Designing a minibinder against a prevent-host-death protein

The target is the prevent-host-death protein from a Gemmatimonadota bacterium.

Target sequence: MAIRWASDRMNQLERAALERKRVVVERRGAEFVVVALAVRAGARGDVLVGRLPMTGEAMEFALAELDAVSILD

Starting binder sequence: SEALRRAFRILGFSFSPEQAGARAAYEENRDRLLASGLSDDEIADEFERFLRELAERFGIEEIPPEAVAETFRELLERFRREEQ

Computed backbone of the complex, before any changes:
């Protein structure tokens, strides 16, 4: 089931991106860790833009598709 | 240890199909460390040393081994906390 995105949770994610924190996301049973870069508006809703820690490859996650999000300190 | 396995798994999703050699080396090192009996701190130190070798051998240049090892420590800390 998808995460409900209240304003305080959205603010936390946006702050994590400003601070380049790592975040763990779950999408359709798979877990990913990314360095958060931005939260951007997209054509189908907001997306998290991140970078894979090992290779630096960019990856985007539609927020509506996420089952869980956890910000690492 | 579930937290260790989970941390290695999530970082392992970073490899592309073209990086099969690096993935295989990563998985071999994962198995060695999981069987090692080392403490979490010792495993993280050995993992960083391994990442330095991996990055040099396979050209992983955008994120340095120190940053990946720090991510591993953060994941492990989070996952250990979840086990309690």
């Amino acid at each position: 089931m998808a995460i409900r995105w209240a304003s305080d949770r959205m603010n936390q994610l946006e702050r994590a991106a400003l601070e380049r924190k790592r975040v763990v996301v779950e999408r359709r049973g798979a877990e990913f860790v990314v360095v958060a870069l931005a939260v951007r508006a997209g054509a189908r809703g907001d997306v998290l833009v991140g970078r894979l820690p090992m290779t630096g490859e960019a990856m985007e996650f539609a927020l509506a598709e996420l089952d869980a999000v956890s910000i690492l300190d | 240890s579930e937290a260790l396995r989970r941390a290695f798994r999530i970082l392992g999703f970073s490899f592309s199909p073209e990086q099969a050699g690096a993935r295989a080396a990563y998985e071999e090192n994962r198995d060695r460390l999981l069987a090692s009996g080392l403490s979490d701190d010792e495993i993280a130190d050995e993992f960083e040393r391994f990442l330095r070798e991996l990055a040099e051998r396979f050209g992983i240049e955008e994120i340095p081994p120190e940053a990946v090892a720090e991510t591993f420590r953060e994941l492990l800390e989070r996952f250990r906390r979840e086990e309690q």

Every structure and binding outcome here is a computed prediction, with no laboratory measurement behind it.

1. What happens when the binder takes Phe15→Ile, in the loop after helix 1, and Glu74→Asp, in helix 4? Prediction: predicted affinity rises, and this design becomes the baseline, the one that trials are built on and compared with. Ile15 rests against target Met54, as the phenylalanine does. The shorter Asp74 keeps the salt bridge to target Arg22 but lets go of target Leu72, and binder Ala67 loses its backbone hydrogen bond to that arginine. These contacts do not explain the gain, and neither swap can claim it alone.

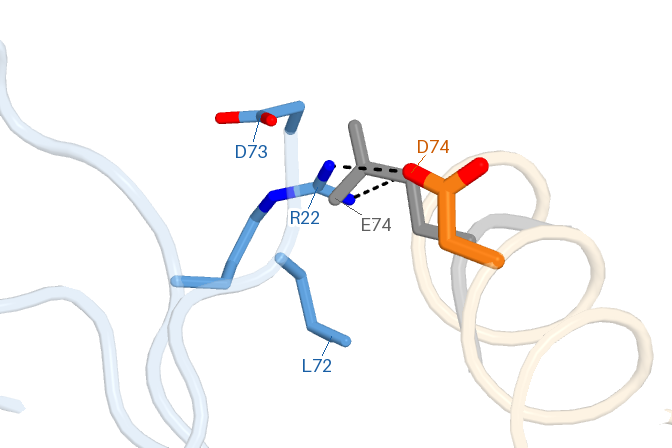
Glu74→Asp, with the old side chain in gray, the new one in orange, and target Arg22, Leu72 and Asp73 in blue. Only one of the repeated predictions is pictured each time, with dashes for its possible hydrogen bonds; the text follows the consensus of the predictions, so the two can differ.

2. What about Pro64→Leu, in the binder loop before helix 4, together with Asp74→Glu? Prediction: predicted affinity falls, so the baseline stays. Pro64 grazes target Pro53 and Met54, whereas leucine finds no lasting partner. Glu74 still pairs with target Arg22, which gains contacts with binder Glu70 and Thr71. However, binder Phe13 leaves target Leu52 and Met59, and binder Ile15 leaves target Met54. The lost hydrophobic packing may outweigh what is gained.

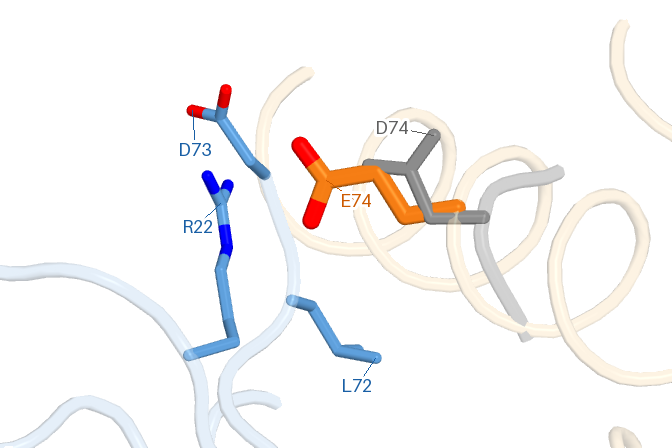
Asp74→Glu beside target Arg22, Leu72 and Asp73.

3. Does it matter if Glu62→Gln removes a charge from that same binder loop? Prediction: there is a fall in predicted affinity, and the swap is dropped. Either side chain lies against target Thr55. Elsewhere, binder Ile63 picks up target Pro53 while binder Ser14 loses target Leu52. The charge may help to position the loop, though the contacts give no clear cause.

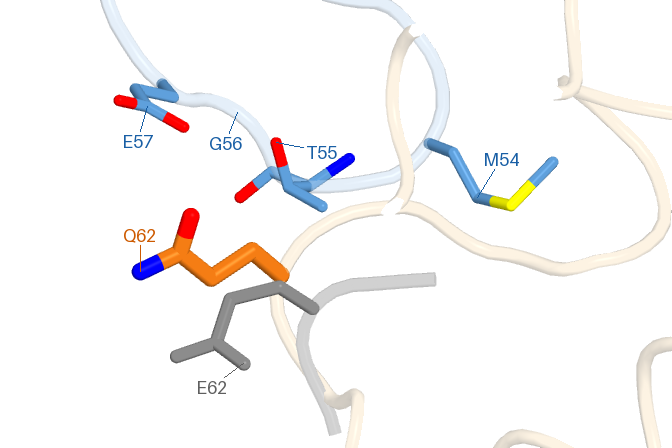
Glu62→Gln with target Met54, Thr55, Gly56 and Glu57.

4. How does the binder respond to Phe13→Leu in helix 1 and Glu70→Arg in helix 4? Prediction: its predicted affinity falls, and neither swap is kept. The Phe13 ring reaches target Phe32, Leu52 and Met59, while the smaller leucine reaches only Phe32. Glu70 merely brushes target Arg22, but Arg70 sets a positive charge beside it. Binder Ser14 also parts from target Leu52. Poorer packing and repulsion are both plausible causes.

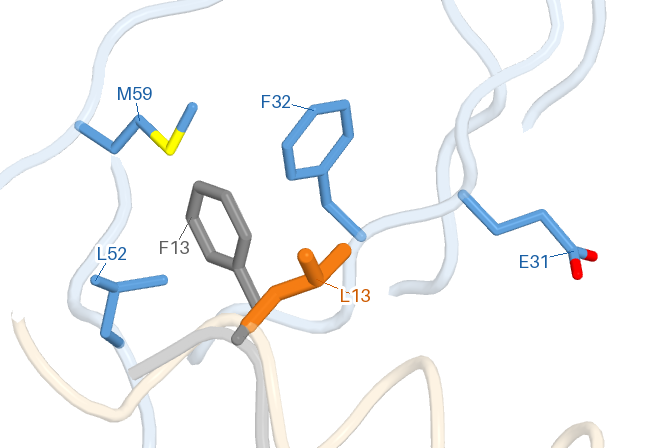
Phe13→Leu among target Glu31, Phe32, Leu52 and Met59.

5. What follows from Phe13→Tyr, paired with Tyr26→Met in the binder's helix 2? Prediction: predicted affinity falls steeply, leaving the baseline in place. With its added hydroxyl, residue 13 lies along target Ala30, Glu31 and Phe32, away from Leu52 and Met59. Met26 meets target Met54 more fully than Tyr26 does, but binder Ser14 loses target Leu52 and binder Leu75 loses target Val33. Either swap could be behind this rearrangement.

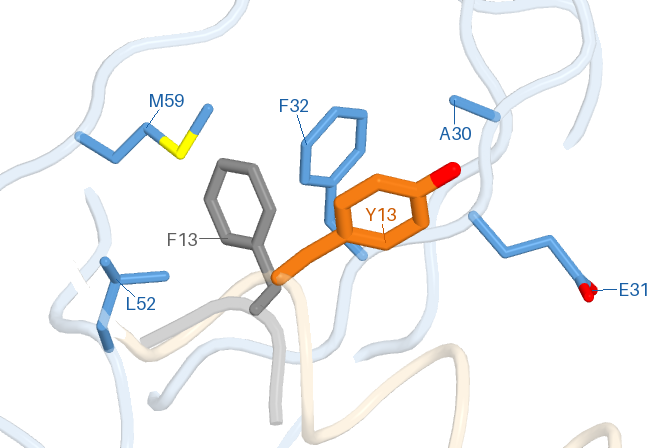
Phe13→Tyr with target Ala30, Glu31, Phe32, Leu52 and Met59.

6. Suppose the binder carries Arg6→Gln in helix 1 and Asp74→Gln in helix 4: what then? Prediction: a large fall in predicted affinity, and both swaps are discarded. In the baseline, Arg6 forms a salt bridge with target Glu31, and Asp74 with target Arg22. Neutral glutamine can replace neither: Gln6 has no stable contact, and Gln74 leans on target Leu72 instead. The charge pairs probably matter, although this trial cannot say which matters more.

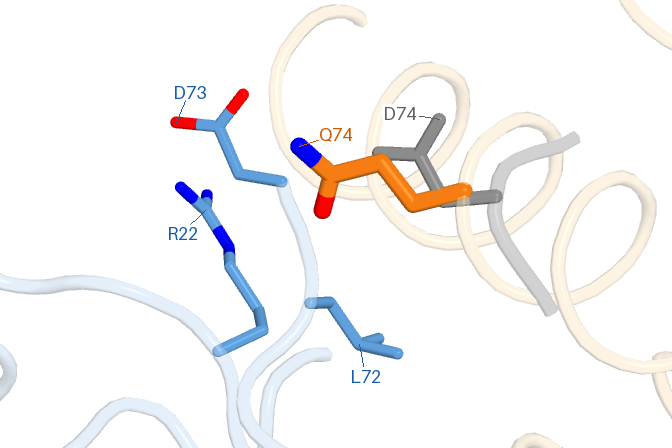
Asp74→Gln near target Arg22, Leu72 and Asp73.

7. What does Phe13→Arg do to the binder on its own? Prediction: predicted affinity is essentially unchanged, and the baseline keeps Phe13. Arginine gives up target Leu52 and Met59, but lies against target Ala30 and Phe32 and hydrogen-bonds to the backbone of target Glu31. That bond may offset the lost packing. Much the same packing disappears in trial 5, so its loss alone is unlikely to explain the steep fall there.

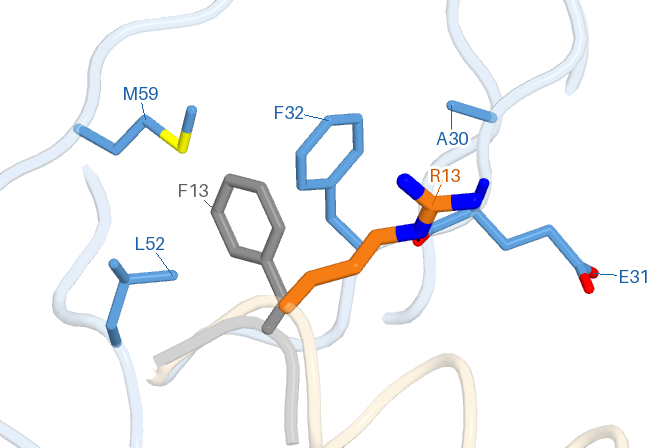
Phe13→Arg amid target Ala30, Glu31, Phe32, Leu52 and Met59.

8. And the next position along the binder's helix 1, with Ser14→Asp? Prediction: predicted affinity rises, and Asp14 enters the baseline. Like serine, it touches target Leu52 and Met54, but it adds a hydrogen bond to the Met54 backbone. Binder Leu51, in helix 3, also settles against that methionine. A carboxylate is a good acceptor for backbone NH groups, which likely explains why it suits this target loop.

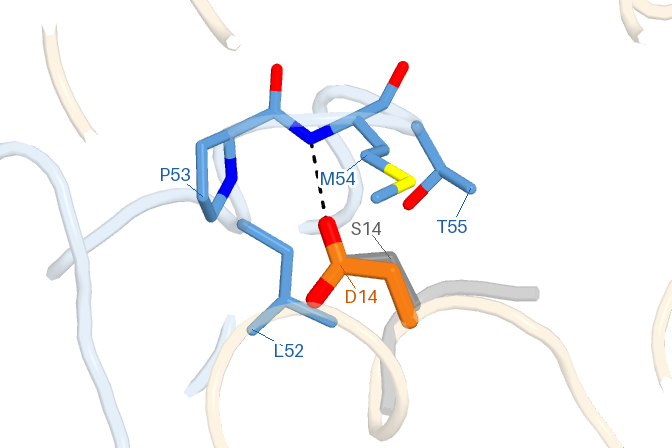
Ser14→Asp beside target Leu52, Pro53, Met54 and Thr55.

9. Where do Asp14→Ala and Glu70→Leu, which replace acids with nonpolar side chains, take the binder? Prediction: predicted affinity falls sharply, and the baseline stands. No reliable bound arrangement emerges, so the new contacts cannot be read. Alanine's side chain cannot make Asp14's hydrogen bond to target Met54, while Glu70 has only a glancing contact with target Arg22 to lose. That casts suspicion on position 14 without isolating it.

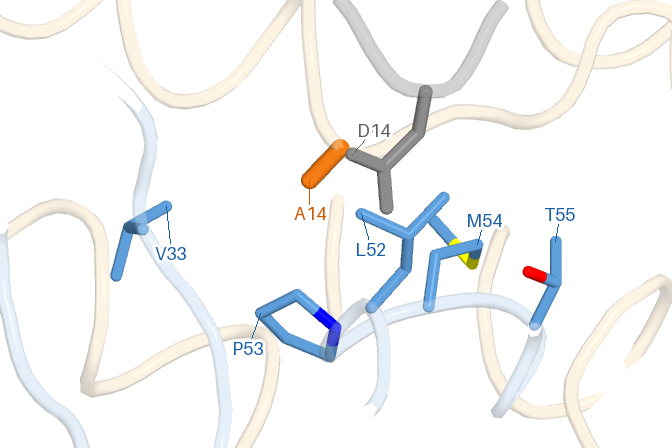
Asp14→Ala with target Val33, Leu52, Pro53, Met54 and Thr55.

10. How do Leu11→Glu, in the binder's helix 1, and Glu70→Tyr fare together? Prediction: predicted affinity falls a long way, and neither is carried forward. Baseline Leu11 sits against target Pro53, and Glu70 skims target Arg22; the variant cannot be placed on the target with any certainty. A charge facing the nonpolar proline ring could be costly, but the bulky tyrosine may contribute too.

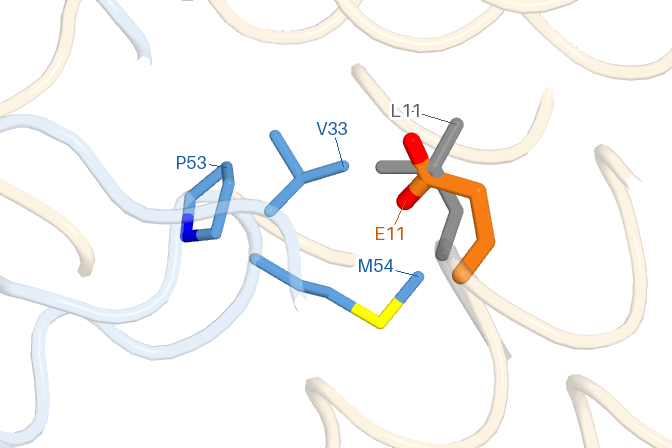
Leu11→Glu near target Val33, Pro53 and Met54.

11. What if the binder's helix 4 takes both Thr71→Ile and Leu75→Arg? Prediction: the pair brings a large fall in predicted affinity and is set aside. Thr71 touches and hydrogen-bonds to target Arg22, while Leu75 nestles against target Val33 and Leu72. Isoleucine has no hydroxyl for that bond, and arginine would bring charge to a hydrophobic patch. Both explanations are inferences, since the variant's docking is uncertain.

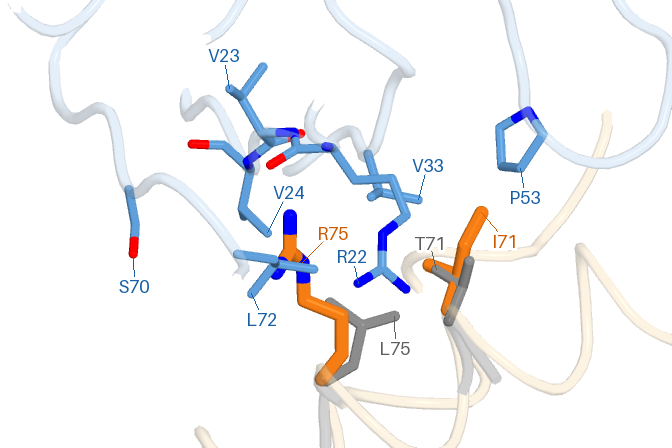
Thr71→Ile and Leu75→Arg laid onto the baseline's pose, with target residues including Arg22, Val24, Val33 and Leu72.

12. Do the conservative binder swaps Asp14→Glu and Ile63→Leu, the latter in the loop before helix 4, make a difference? Prediction: predicted affinity rises, and both join the baseline. Glu14 retains the contacts with target Leu52 and Met54, adds Pro53, and hydrogen-bonds to the backbone of Thr55 as well as Met54. Residue 63 lies against target Met54 either way. The extra methylene plausibly lets the acid reach further along the target loop, though Leu63 may share the credit.

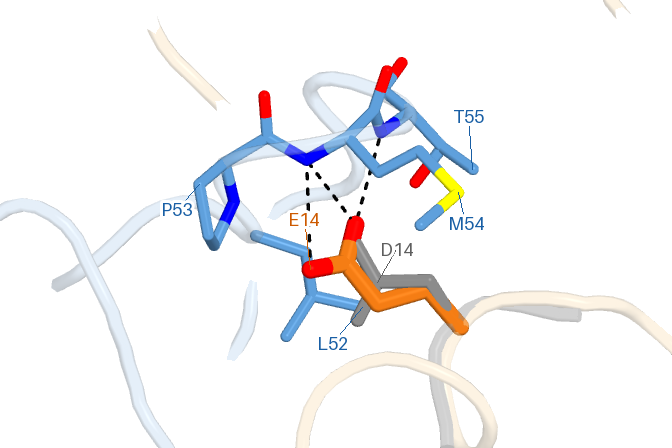
Asp14→Glu alongside target Leu52, Pro53, Met54 and Thr55.

13. What comes of Glu14→Ser combined with Gln19→Tyr, in the binder loop after helix 1? Prediction: predicted affinity falls heavily, and the baseline is retained. The modelled complex is too uncertain to supply contacts. Serine is probably too short to reproduce Glu14's bonds to the backbone of target Met54 and Thr55. Gln19 has no regular partner on the target, but tyrosine there might disturb the binder itself.

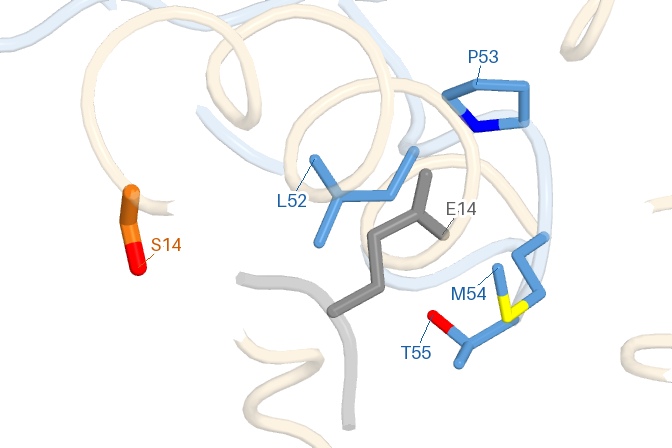
Glu14→Ser laid onto the baseline's pose, with target Leu52, Pro53, Met54 and Thr55.

14. And if the binder's Glu14→Ser comes with Phe13→Arg instead? Prediction: predicted affinity falls, so neither swap is adopted. Arg13 again trades target Leu52 and Met59 for Ala30 and a bond to the Glu31 backbone. Ser14 touches only target Met54, without the backbone hydrogen bonds. Because Arg13 alone makes little difference on an earlier baseline, losing the glutamate is the likelier cause.

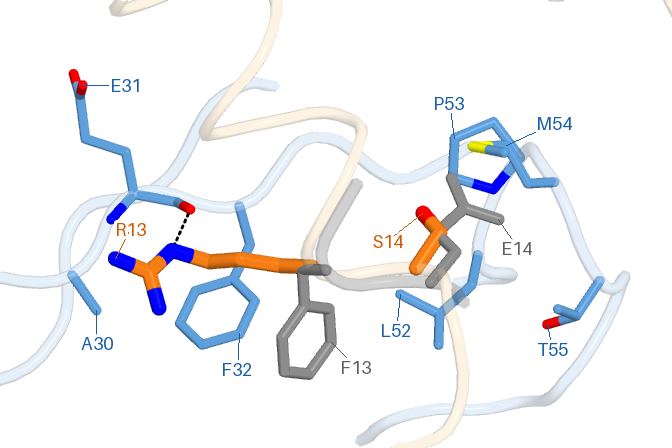
Glu14→Ser and Phe13→Arg with target Ala30 to Phe32 and Leu52 to Thr55.

15. What is the effect of Ile10→Glu in the binder's helix 1, along with Asp74→Tyr in helix 4? Prediction: predicted affinity falls far below that of the baseline, which stays. Ile10 covers target Glu31, Phe32 and Val33 on a strand, and Asp74 pairs with target Arg22. The variant has no dependable binding geometry. Presumably Glu10 brings like charge toward target Glu31 while Tyr74 forfeits the salt bridge, but their shares are unknown.

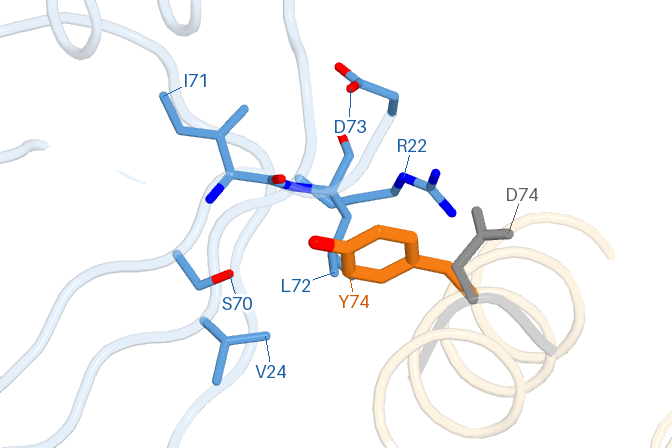
Asp74→Tyr laid onto the baseline's pose, with target Arg22, Val24 and Ser70 to Asp73.

16. How does the binder do with Glu62→Gln plus Val68→Ala, in helix 4? Prediction: the fall in predicted affinity is large, and both swaps are left behind. Residue 62 loses its faint contact with target Met54. Val68 sits snugly against that methionine, whereas alanine hardly reaches it. Binder Leu63 gains target Pro53, apparently without compensating. Thinner packing around Met54 is a reasonable explanation, but Glu62→Gln is also unfavorable alone in trial 3.

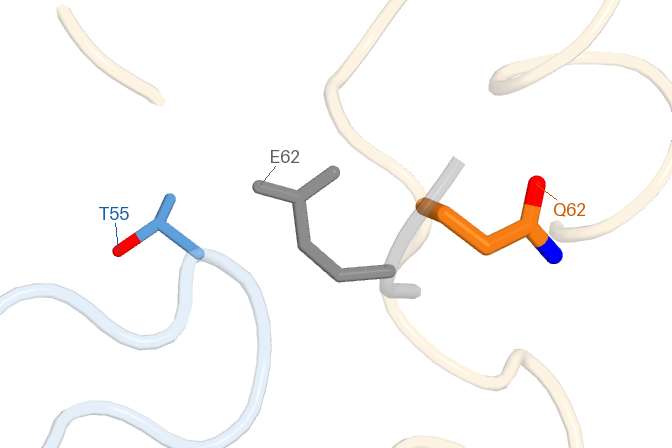
Glu62→Gln beside target Thr55.

17. What does Glu14→Ala do when nothing else in the binder changes? Prediction: predicted affinity falls sharply, and Glu14 is kept. Alanine holds on to target Leu52 but loses the packing with Pro53 and Met54 and the backbone bonds to Met54 and Thr55. Elsewhere, binder Tyr26 gains target Met54 and binder Thr71 loses target Val33. This swap isolates the glutamate's contribution, which most likely comes from its hold on the target loop.

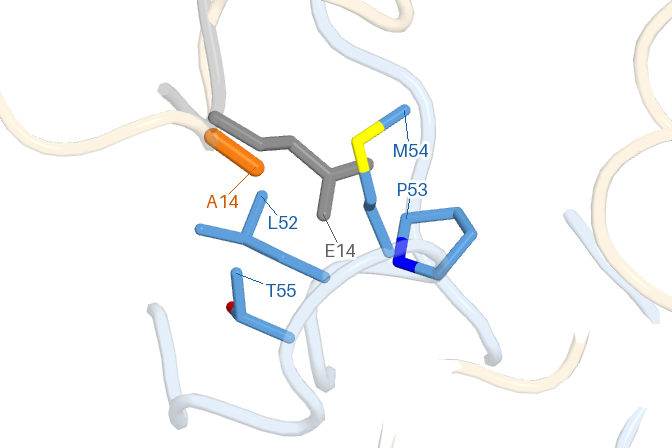
Glu14→Ala with target Leu52, Pro53, Met54 and Thr55.

Which design comes out best overall? It is the one from trial 12, which differs from the start by Ser14→Glu, Phe15→Ile, Ile63→Leu and Glu74→Asp. Its predicted affinity is far above the starting binder's, and its interface is modelled with confidence.

Final binder sequence: SEALRRAFRILGFEISPEQAGARAAYEENRDRLLASGLSDDEIADEFERFLRELAERFGIEELPPEAVAETFRDLLERFRREEQ

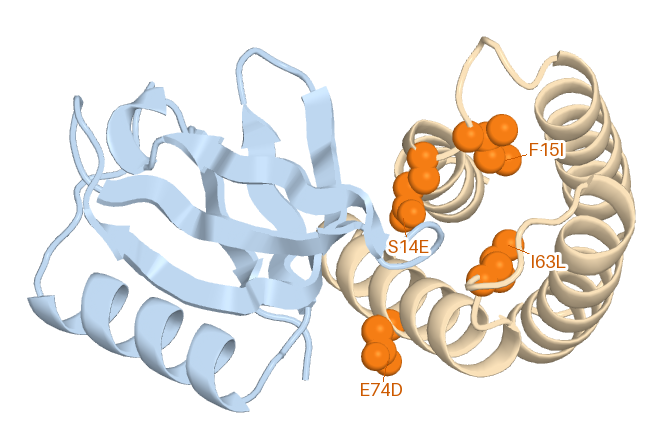
The whole final complex, with the target in pale blue, the binder in pale orange and the side chains that differ from the start as orange spheres.

So what does this target want from a binder? The predictions most clearly favor an acid at binder position 14 that can hydrogen-bond to the backbone of the target's Met54 loop. Aspartate improves on serine, and glutamate, which also reaches target Thr55, appears in the best design. They also favor nonpolar side chains around target Met54, supplied by binder Leu51, Leu63, Pro64 and Val68. Further hydrophobic contact comes from binder Ile10 on the target's Glu31 to Val33 strand, and from binder Leu75 against target Val33 and Leu72. Position 13 allows some choice: phenylalanine spans target Phe32, Leu52 and Met59, yet arginine does about as well through different contacts.

Around that packing, the favored designs pair binder Arg6 with target Glu31, and binder Asp74 and Thr71 with target Arg22. Binder Arg78 hydrogen-bonds to target Ser70, though no trial tests it. On the evidence of single swaps, the predictions argue against alanine at 14 and glutamine at 62. More tentatively, since these swaps come in pairs, they argue against removing the salt bridges, putting charge at binder positions 10, 11 or 75, shrinking binder Val68, or placing a positive side chain next to target Arg22.